Target, a WYL domain-containing protein: MHMDTGELKSHKHDTISLLEIVSMEGRYYMARFYLDGQGYVLTDPHDKPVLFSGACAVREYFHDYQVASTEVIPPTGTDEMIGMPDSSGETMRVPL

Starting minibinder: SIYEELASKKLSKIMDLAIDLRHTFRKYDSDEDVKKIKRLVKEIFETADELIKLLKEFAKAAPGKKKLVAFVAMLAGEAVIYAGKILKEVENN

This is the structural model for those sequences.
Amino acid sequence: MHMDTGELKSHKHDTISLLEIVSMEGRYYMARFYLDGQGYVLTDPHDKPVLFSGACAVREYFHDYQVASTEVIPPTGTDEMIGMPDSSGETMRVPL
Amino acid sequence: SIYEELASKKLSKIMDLAIDLRHTFRKYDSDEDVKKIKRLVKEIFETADELIKLLKEFAKAAPGKKKLVAFVAMLAGEAVIYAGKILKEVENN
């Protein structure tokens, strides 16, 4: 599901159970978060995912929200695309 | 593993320092703000150096985790590059 930046502001007093900082190819990150058992992608008012230039920028954006847990997620399939041996790439998450 | 826990803690510290650095830089106008910026940059560099040393040991102890090690190193590198840019702008202005 998607939630825009304006809608997110109405949830300042709600708890985000997990914030996922999703690393994308090409130096971008996007925010995926869980609220009331439902997962959302943060979007602008035009239903376009908000793109962040760094993982710190995502964490900073959510500073004013109640976030229980944060993880950084590497790009899906990046290891396979570069041909490196992968022993457990699908479980790679970096808790913060 | 202990390596994963230690690396995560150091990375989290680096990110918090980088956020404080950005907030201080956006509003800086005094010599005291410049001193704080330089201190934050130094802490980022020192913590990143400690993390890189830890990641080298982590890669030796758990060769199957090299991709995780590389990803954490890349995240730390983003913060170091950002801190370096801020320091350069402060010293040139």

All structures and binding effects described here were computed, not measured.

## Trial 1: K67S

Lys67, on the binder's helix 3, rested against the target's Asp86. With K67S, predicted binding held. The serine touched target Glu80 instead, and binder Leu68 gained a backbone hydrogen bond to that residue. The lysine's contact seemed dispensable, but with no gain, the starting design remained the parent.

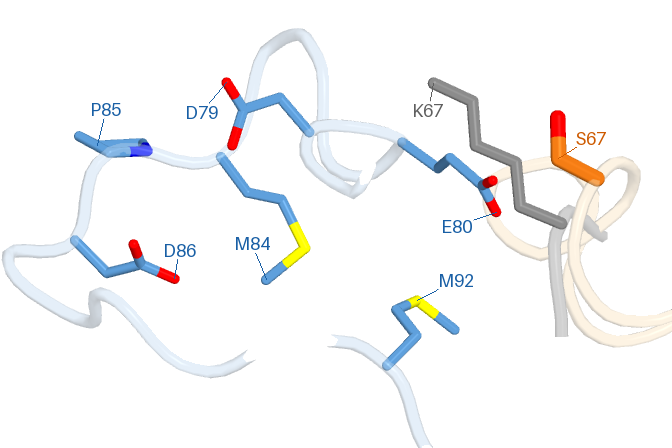
K67S near target Glu80 and Asp86, with the old side chain in gray, the new one in orange and target residues in blue. Only one of the repeated predictions is pictured each time, with dashes for its possible hydrogen bonds; some don't hold up in repeat predictions, and the text doesn't count them.

## Trial 2: L75F

Leu75, also on helix 3, sat against the target's Tyr29 and Val72. The model suggested that L75F left affinity far lower than the parent's. No reliable bound structure emerged, so contacts could not explain the drop. Possibly the ring fitted differently from leucine and offered nothing in compensation.

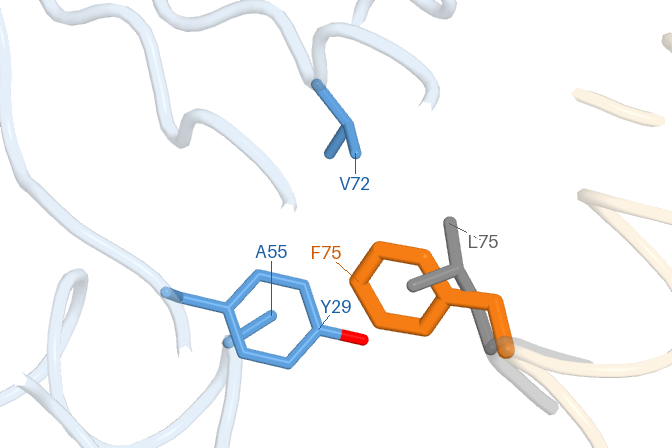
L75F with target Tyr29, Ala55 and Val72.

## Trial 3: D16S

Asp16, on the binder's helix 1, formed a salt bridge with target Arg59. D16S was estimated to diminish binding. The mutant's placement was uncertain, but a short, neutral serine cannot form a salt bridge, which probably accounted for the loss.

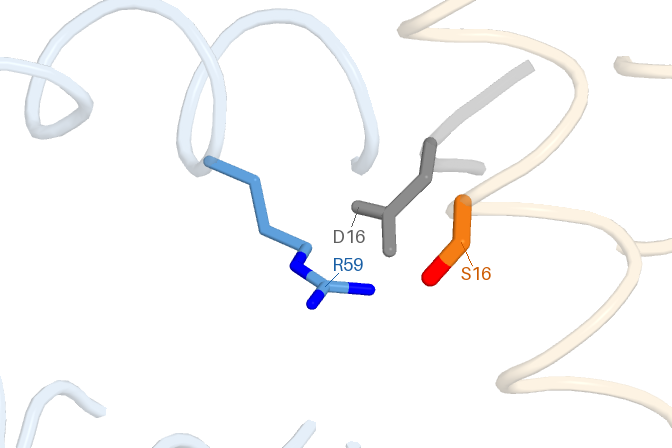
D16S with target Arg59.

## Trial 4: I19D

One helical turn along, binder Ile19 lay against the target's Arg59 and Glu60. I19D was predicted to weaken binding, and the complex could not be modelled with confidence. Charged residues have hydrocarbon stems that an isoleucine can cover. Aspartate likely gave up that packing while bringing a negative charge close to Glu60.

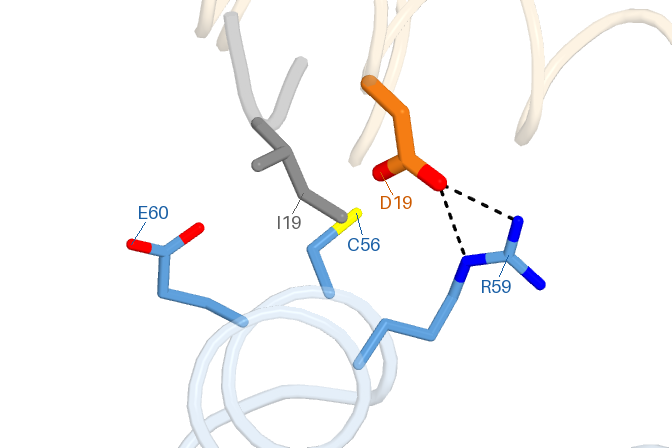
I19D with target Cys56, Arg59 and Glu60.

## Trial 5: I19E+K67H

This pair replaced binder Ile19, which touched target Arg59 and Glu60, and Lys67, which touched target Asp86. Computed binding worsened, with no dependable structure to inspect. Another acid at position 19 was the natural suspect, although neither mutation was tested alone.

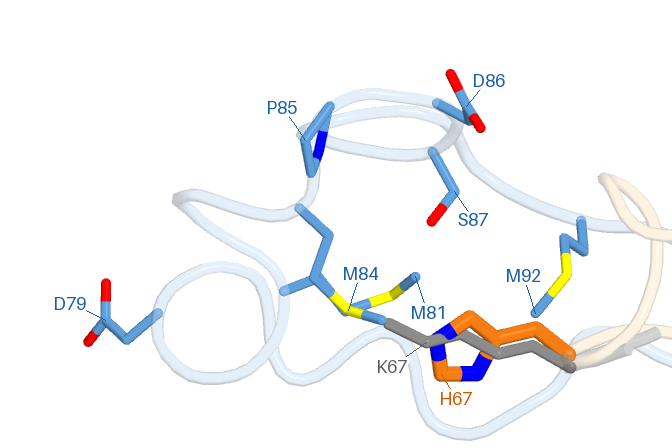
The K67H half of the pair, with target Met84, Pro85, Asp86 and Met92.

## Trial 6: S8I

Ser8, early in the binder's helix 1, touched target Pro95 and hydrogen-bonded to its backbone. The model put affinity lower with S8I. It did not settle on a binding geometry, but isoleucine has no hydroxyl to make that bond, and its branched bulk may have been awkward so near the target's main chain.

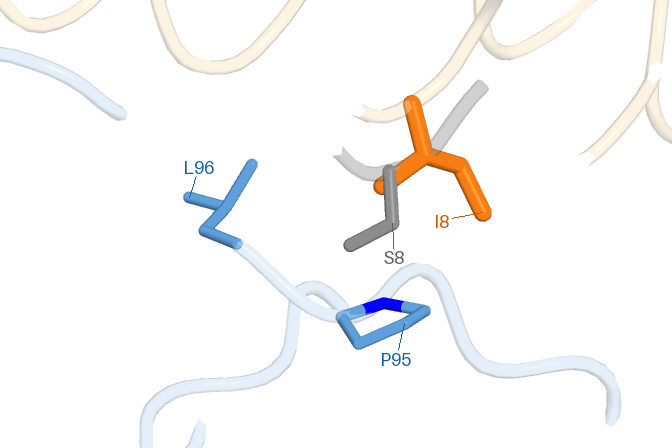
S8I with target Pro95 and Leu96.

## Trial 7: F71L

Phe71, on helix 3, nestled among the target's Ser23, Val72, Ile73, Pro74 and Val94. By the model's estimate, F71L reduced binding. The new contacts were uncertain. Leucine is hydrophobic too, but probably could not cover this broad, mostly nonpolar patch as the flat ring did.

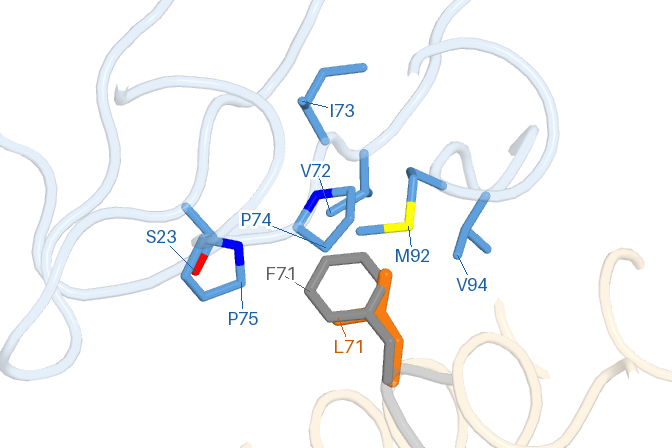
F71L with target Ser23, Val72, Ile73, Pro74 and Val94.

## Trial 8: D16E

D16E lengthened the binder acid that paired with target Arg59 by one methylene. It was predicted to strengthen binding. Glu16 kept the salt bridge, lay against Arg59 and added a hydrogen bond to target His63. Taken with D16S, this suggested that the site rewarded a negative charge with extra reach. This variant became the parent.

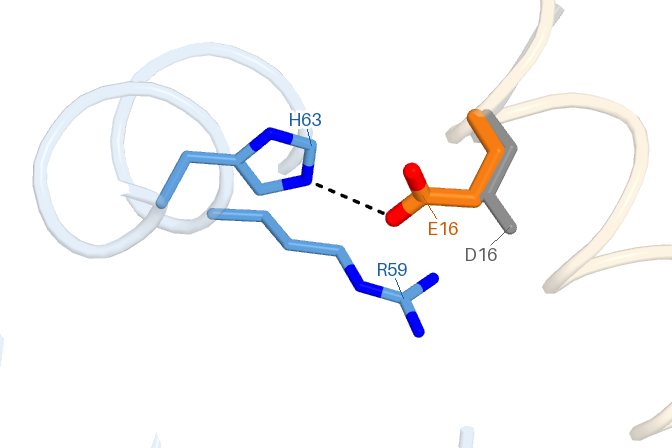
D16E with target Arg59 and His63.

## Trial 9: R22N+K67W

In the new parent, Arg22 on helix 1 leaned on target Glu60 and formed a salt bridge with it, while Lys67 only grazed target Glu80, Met81 and Met92. With R22N+K67W, modelled binding worsened. Asn22 hydrogen-bonded to Glu60, Trp67 contacted target Thr78 and Met92, and binder Glu16 lost its bond to His63. The cost could have come from the lost polar interactions or from accommodating the tryptophan, and the pair did not distinguish these.

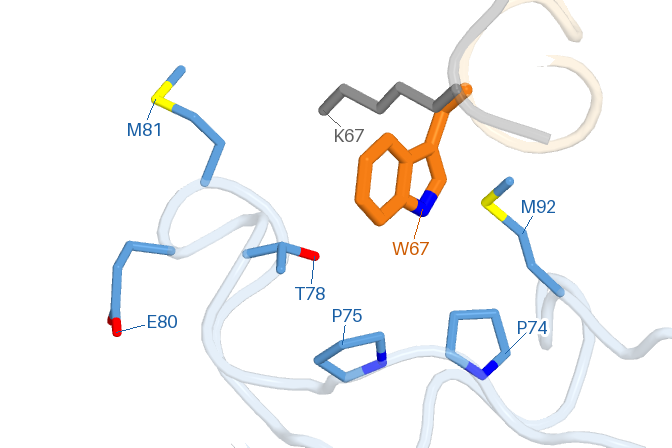
The K67W half of the pair, with target Thr78, Glu80, Met81 and Met92.

## Trial 10: L68W

Leu68, on the binder's helix 3, touched target Met92. The model suggested that L68W left affinity far higher than before. Trp68 retained Met92, extended to target Val94 and hydrogen-bonded to the backbone of target Arg93. An indole offers both a wide nonpolar face and an NH donor, which likely suited a loop with hydrophobic side chains and an accessible backbone. L68W was carried forward alongside D16E.

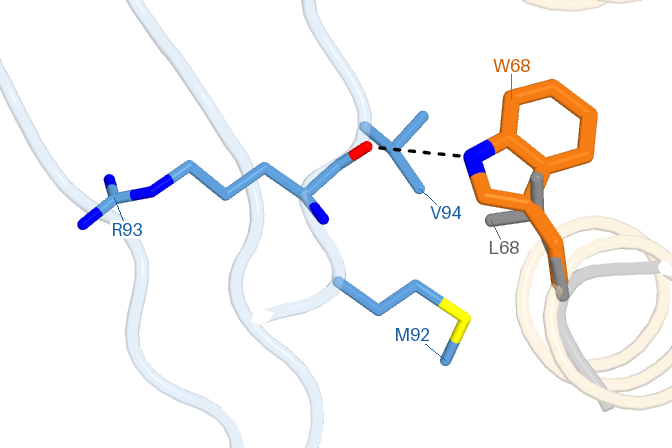
L68W with target Met92, Arg93 and Val94.

## Trial 11: M15F+Y82D

Binder Met15, on helix 1, contacted target Cys56 and Leu96, whereas Tyr82, on helix 3, had no consistent contact with the target. M15F+Y82D was estimated to boost binding, and both mutations joined the parent.

Phe15 kept the methionine's partners and added target Ala55 and Arg59. Binder Ile19 and Arg22 also came against Cys56, although Ser12 lost backbone-mediated hydrogen bonds with Arg59 and Leu96. Asp82 still made no lasting contact. Fuller packing around the ring was a plausible explanation, but neither mutation was isolated, so the credit belonged to the pair.

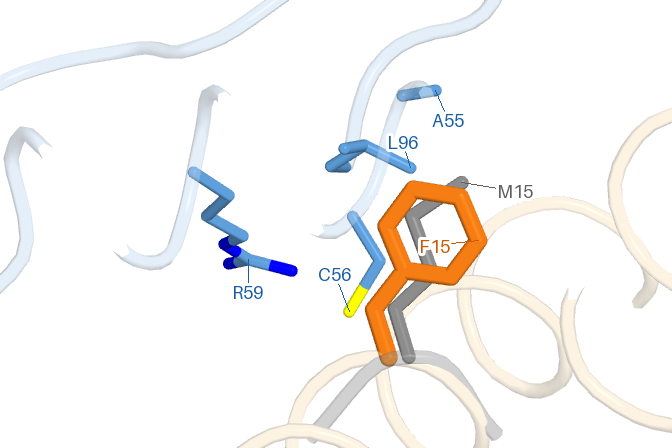
The M15F half of the pair, with target Ala55, Cys56, Arg59 and Leu96.

## Trial 12: E16K+I19K

Binder Glu16 engaged target Arg59 and His63, and Ile19 covered target Cys56, Arg59 and Glu60. E16K+I19K was predicted to weaken binding severely, and no trustworthy complex resulted. Lys16 presumably turned attraction to Arg59 into repulsion, while Lys19 put another positive charge where a hydrophobic contact had been. Their shares of the loss could not be separated here.

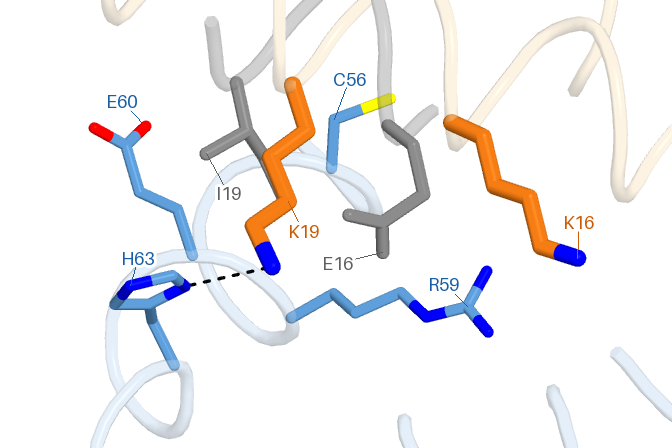
E16K+I19K with target Cys56, Arg59, Glu60 and His63.

## Trial 13: H23R

His23, on helix 1, made no persistent target contact in this parent. Predicted binding held with H23R. The arginine reached target His63, but such a peripheral contact was probably too exposed to add much, and the mutation was not kept.

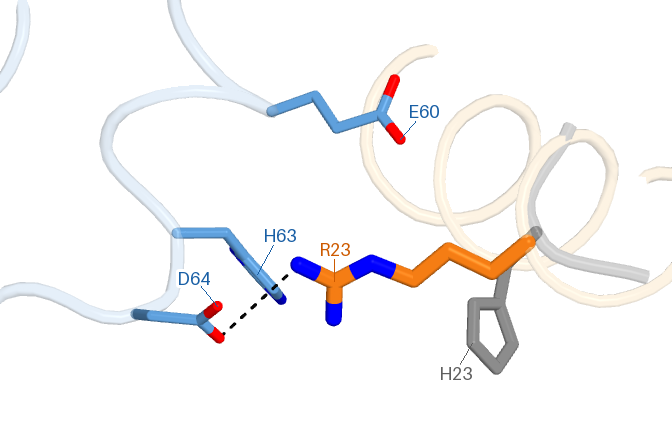
H23R with target Glu60, His63 and Asp64.

## Trial 14: A79N

Ala79, on the binder's helix 3, likewise lacked a stable partner on the target. A79N left modelled affinity about where it was. The asparagine merely brushed target Cys56, apparently too lightly to help or hinder, so the parent kept its alanine.

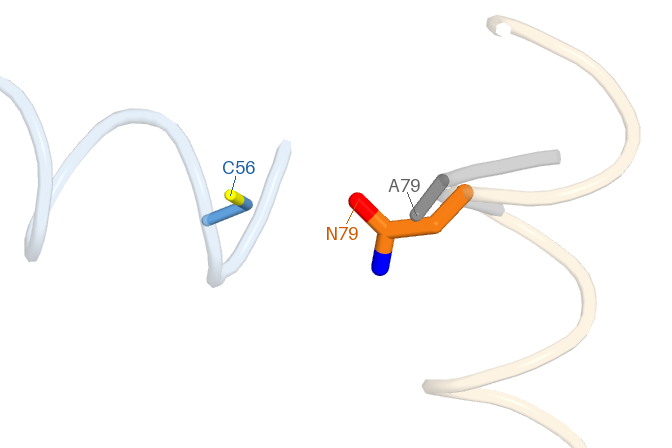
A79N with target Cys56.

## Trial 15: R22G

Binder Arg22 touched target Cys56 and formed a salt bridge with Glu60. The model estimated that R22G did not appreciably change binding, and the parent stayed as it was. Glycine kept neither contact. Exposed salt bridges often contribute little because water competes for both charges, which may have applied here. In hindsight, losing this bridge became a less convincing explanation for trial 9, although that parent was different.

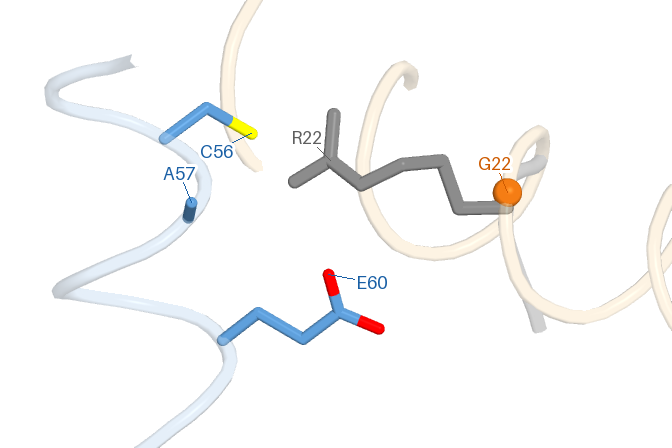
R22G with target Cys56, Ala57 and Glu60.

## Trial 16: L75N

Binder Leu75 still lay against target Tyr29 and Val72. L75N was predicted to weaken binding sharply. Asn75 made only glancing contact with target Tyr29 and Ala55. Binder Glu78 lost both its hydrogen bond and its packing with Tyr29, and Arg22 left target Cys56, though Ser12 regained a bond to the backbone of target Leu96. A small polar amide probably could not cover this nonpolar surface, loosening the neighboring contacts too.

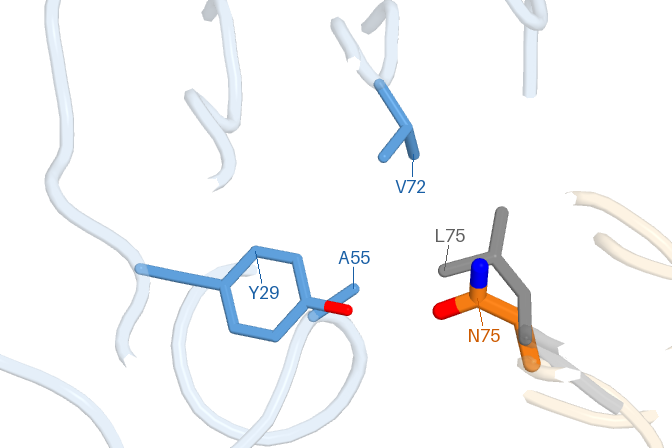
L75N with target Tyr29, Ala55 and Val72.

## Trial 17: I19K

Here I19K alone replaced the binder isoleucine lying across target Cys56, Arg59 and Glu60. Computed binding became much worse. Lys19 only skimmed Glu60, and hydrogen bonds from binder Ser8, Ser12 and Glu16 to target Pro95, Arg59 and His63, respectively, disappeared, while Ser12 gained one to the Leu96 backbone. Losing the hydrophobic contact seemed to unsettle much of helix 1. A large predicted loss like that in trial 12 therefore did not require E16K.

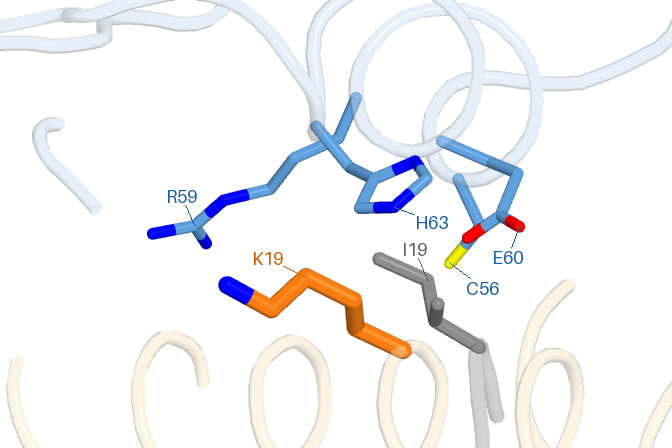
I19K with target Cys56, Arg59, Glu60 and His63.

## Trial 18: L75Y

L75Y put a phenol in place of the binder leucine that contacted target Tyr29 and Val72. The model suggested that affinity stayed about level, so the parent was retained. Tyr75 kept both contacts and hydrogen-bonded to target Ser23. Binder Phe71 traded target Ser23 and Val72 for Pro75, and Arg22 lost touch with target Cys56.

Ring size alone thus could not explain L75F. The hydroxyl's bond may have paid for fitting a ring here, but the two trials had different parents, so that reading was tentative.

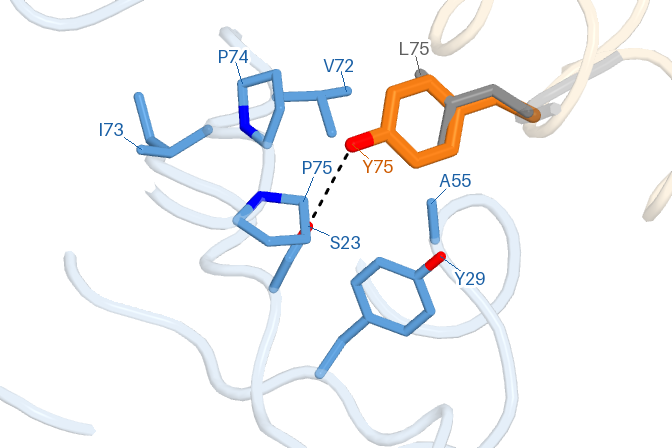
L75Y with target Ser23, Tyr29, Val72 and Pro75.

## The best design and what the predictions favor

The top-ranked design came from trial 11 and carried M15F+D16E+L68W+Y82D. Its predicted binding was far better than the starting design's, and its interface was modelled with confidence.

Final sequence: SIYEELASKKLSKIFELAIDLRHTFRKYDSDEDVKKIKRLVKEIFETADELIKLLKEFAKAAPGKKKWVAFVAMLAGEAVIDAGKILKEVENN

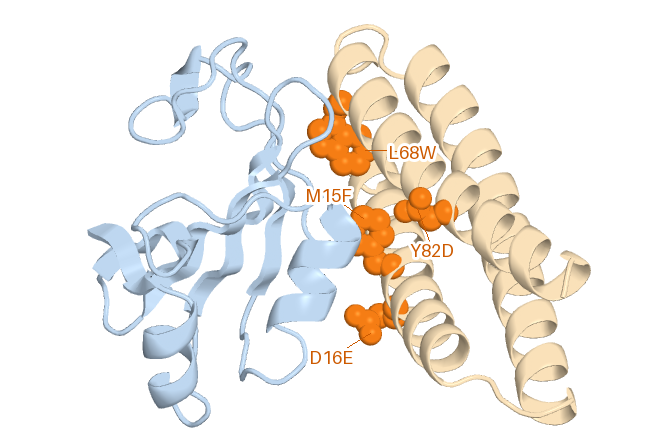
The whole final complex, with the target in pale blue, the binder in pale orange and the side chains of M15F+D16E+L68W+Y82D as orange spheres.

On the binder's helix 1, the predictions favor a small hydrogen-bonding serine at position 8 for the target's Pro95 backbone, glutamate at 16 for Arg59 and His63, and hydrophobic isoleucine at 19 across Cys56, Arg59 and Glu60. Phenylalanine at 15 fits this picture, though it was only assessed together with Y82D.

On helix 3, they favor tryptophan at 68 against the target's Met92 to Val94 loop, phenylalanine at 71 on the adjoining nonpolar patch, and leucine at 75 against target Tyr29 and Val72, with tyrosine a comparable alternative. Binder positions 22, 23, 67 and 79 each tolerated a substitution without benefit.

The predictions argue against either charge at binder position 19, removing the acid at 16, a bulky nonpolar residue at 8, shrinking the ring at 71 to leucine, and asparagine or phenylalanine at 75.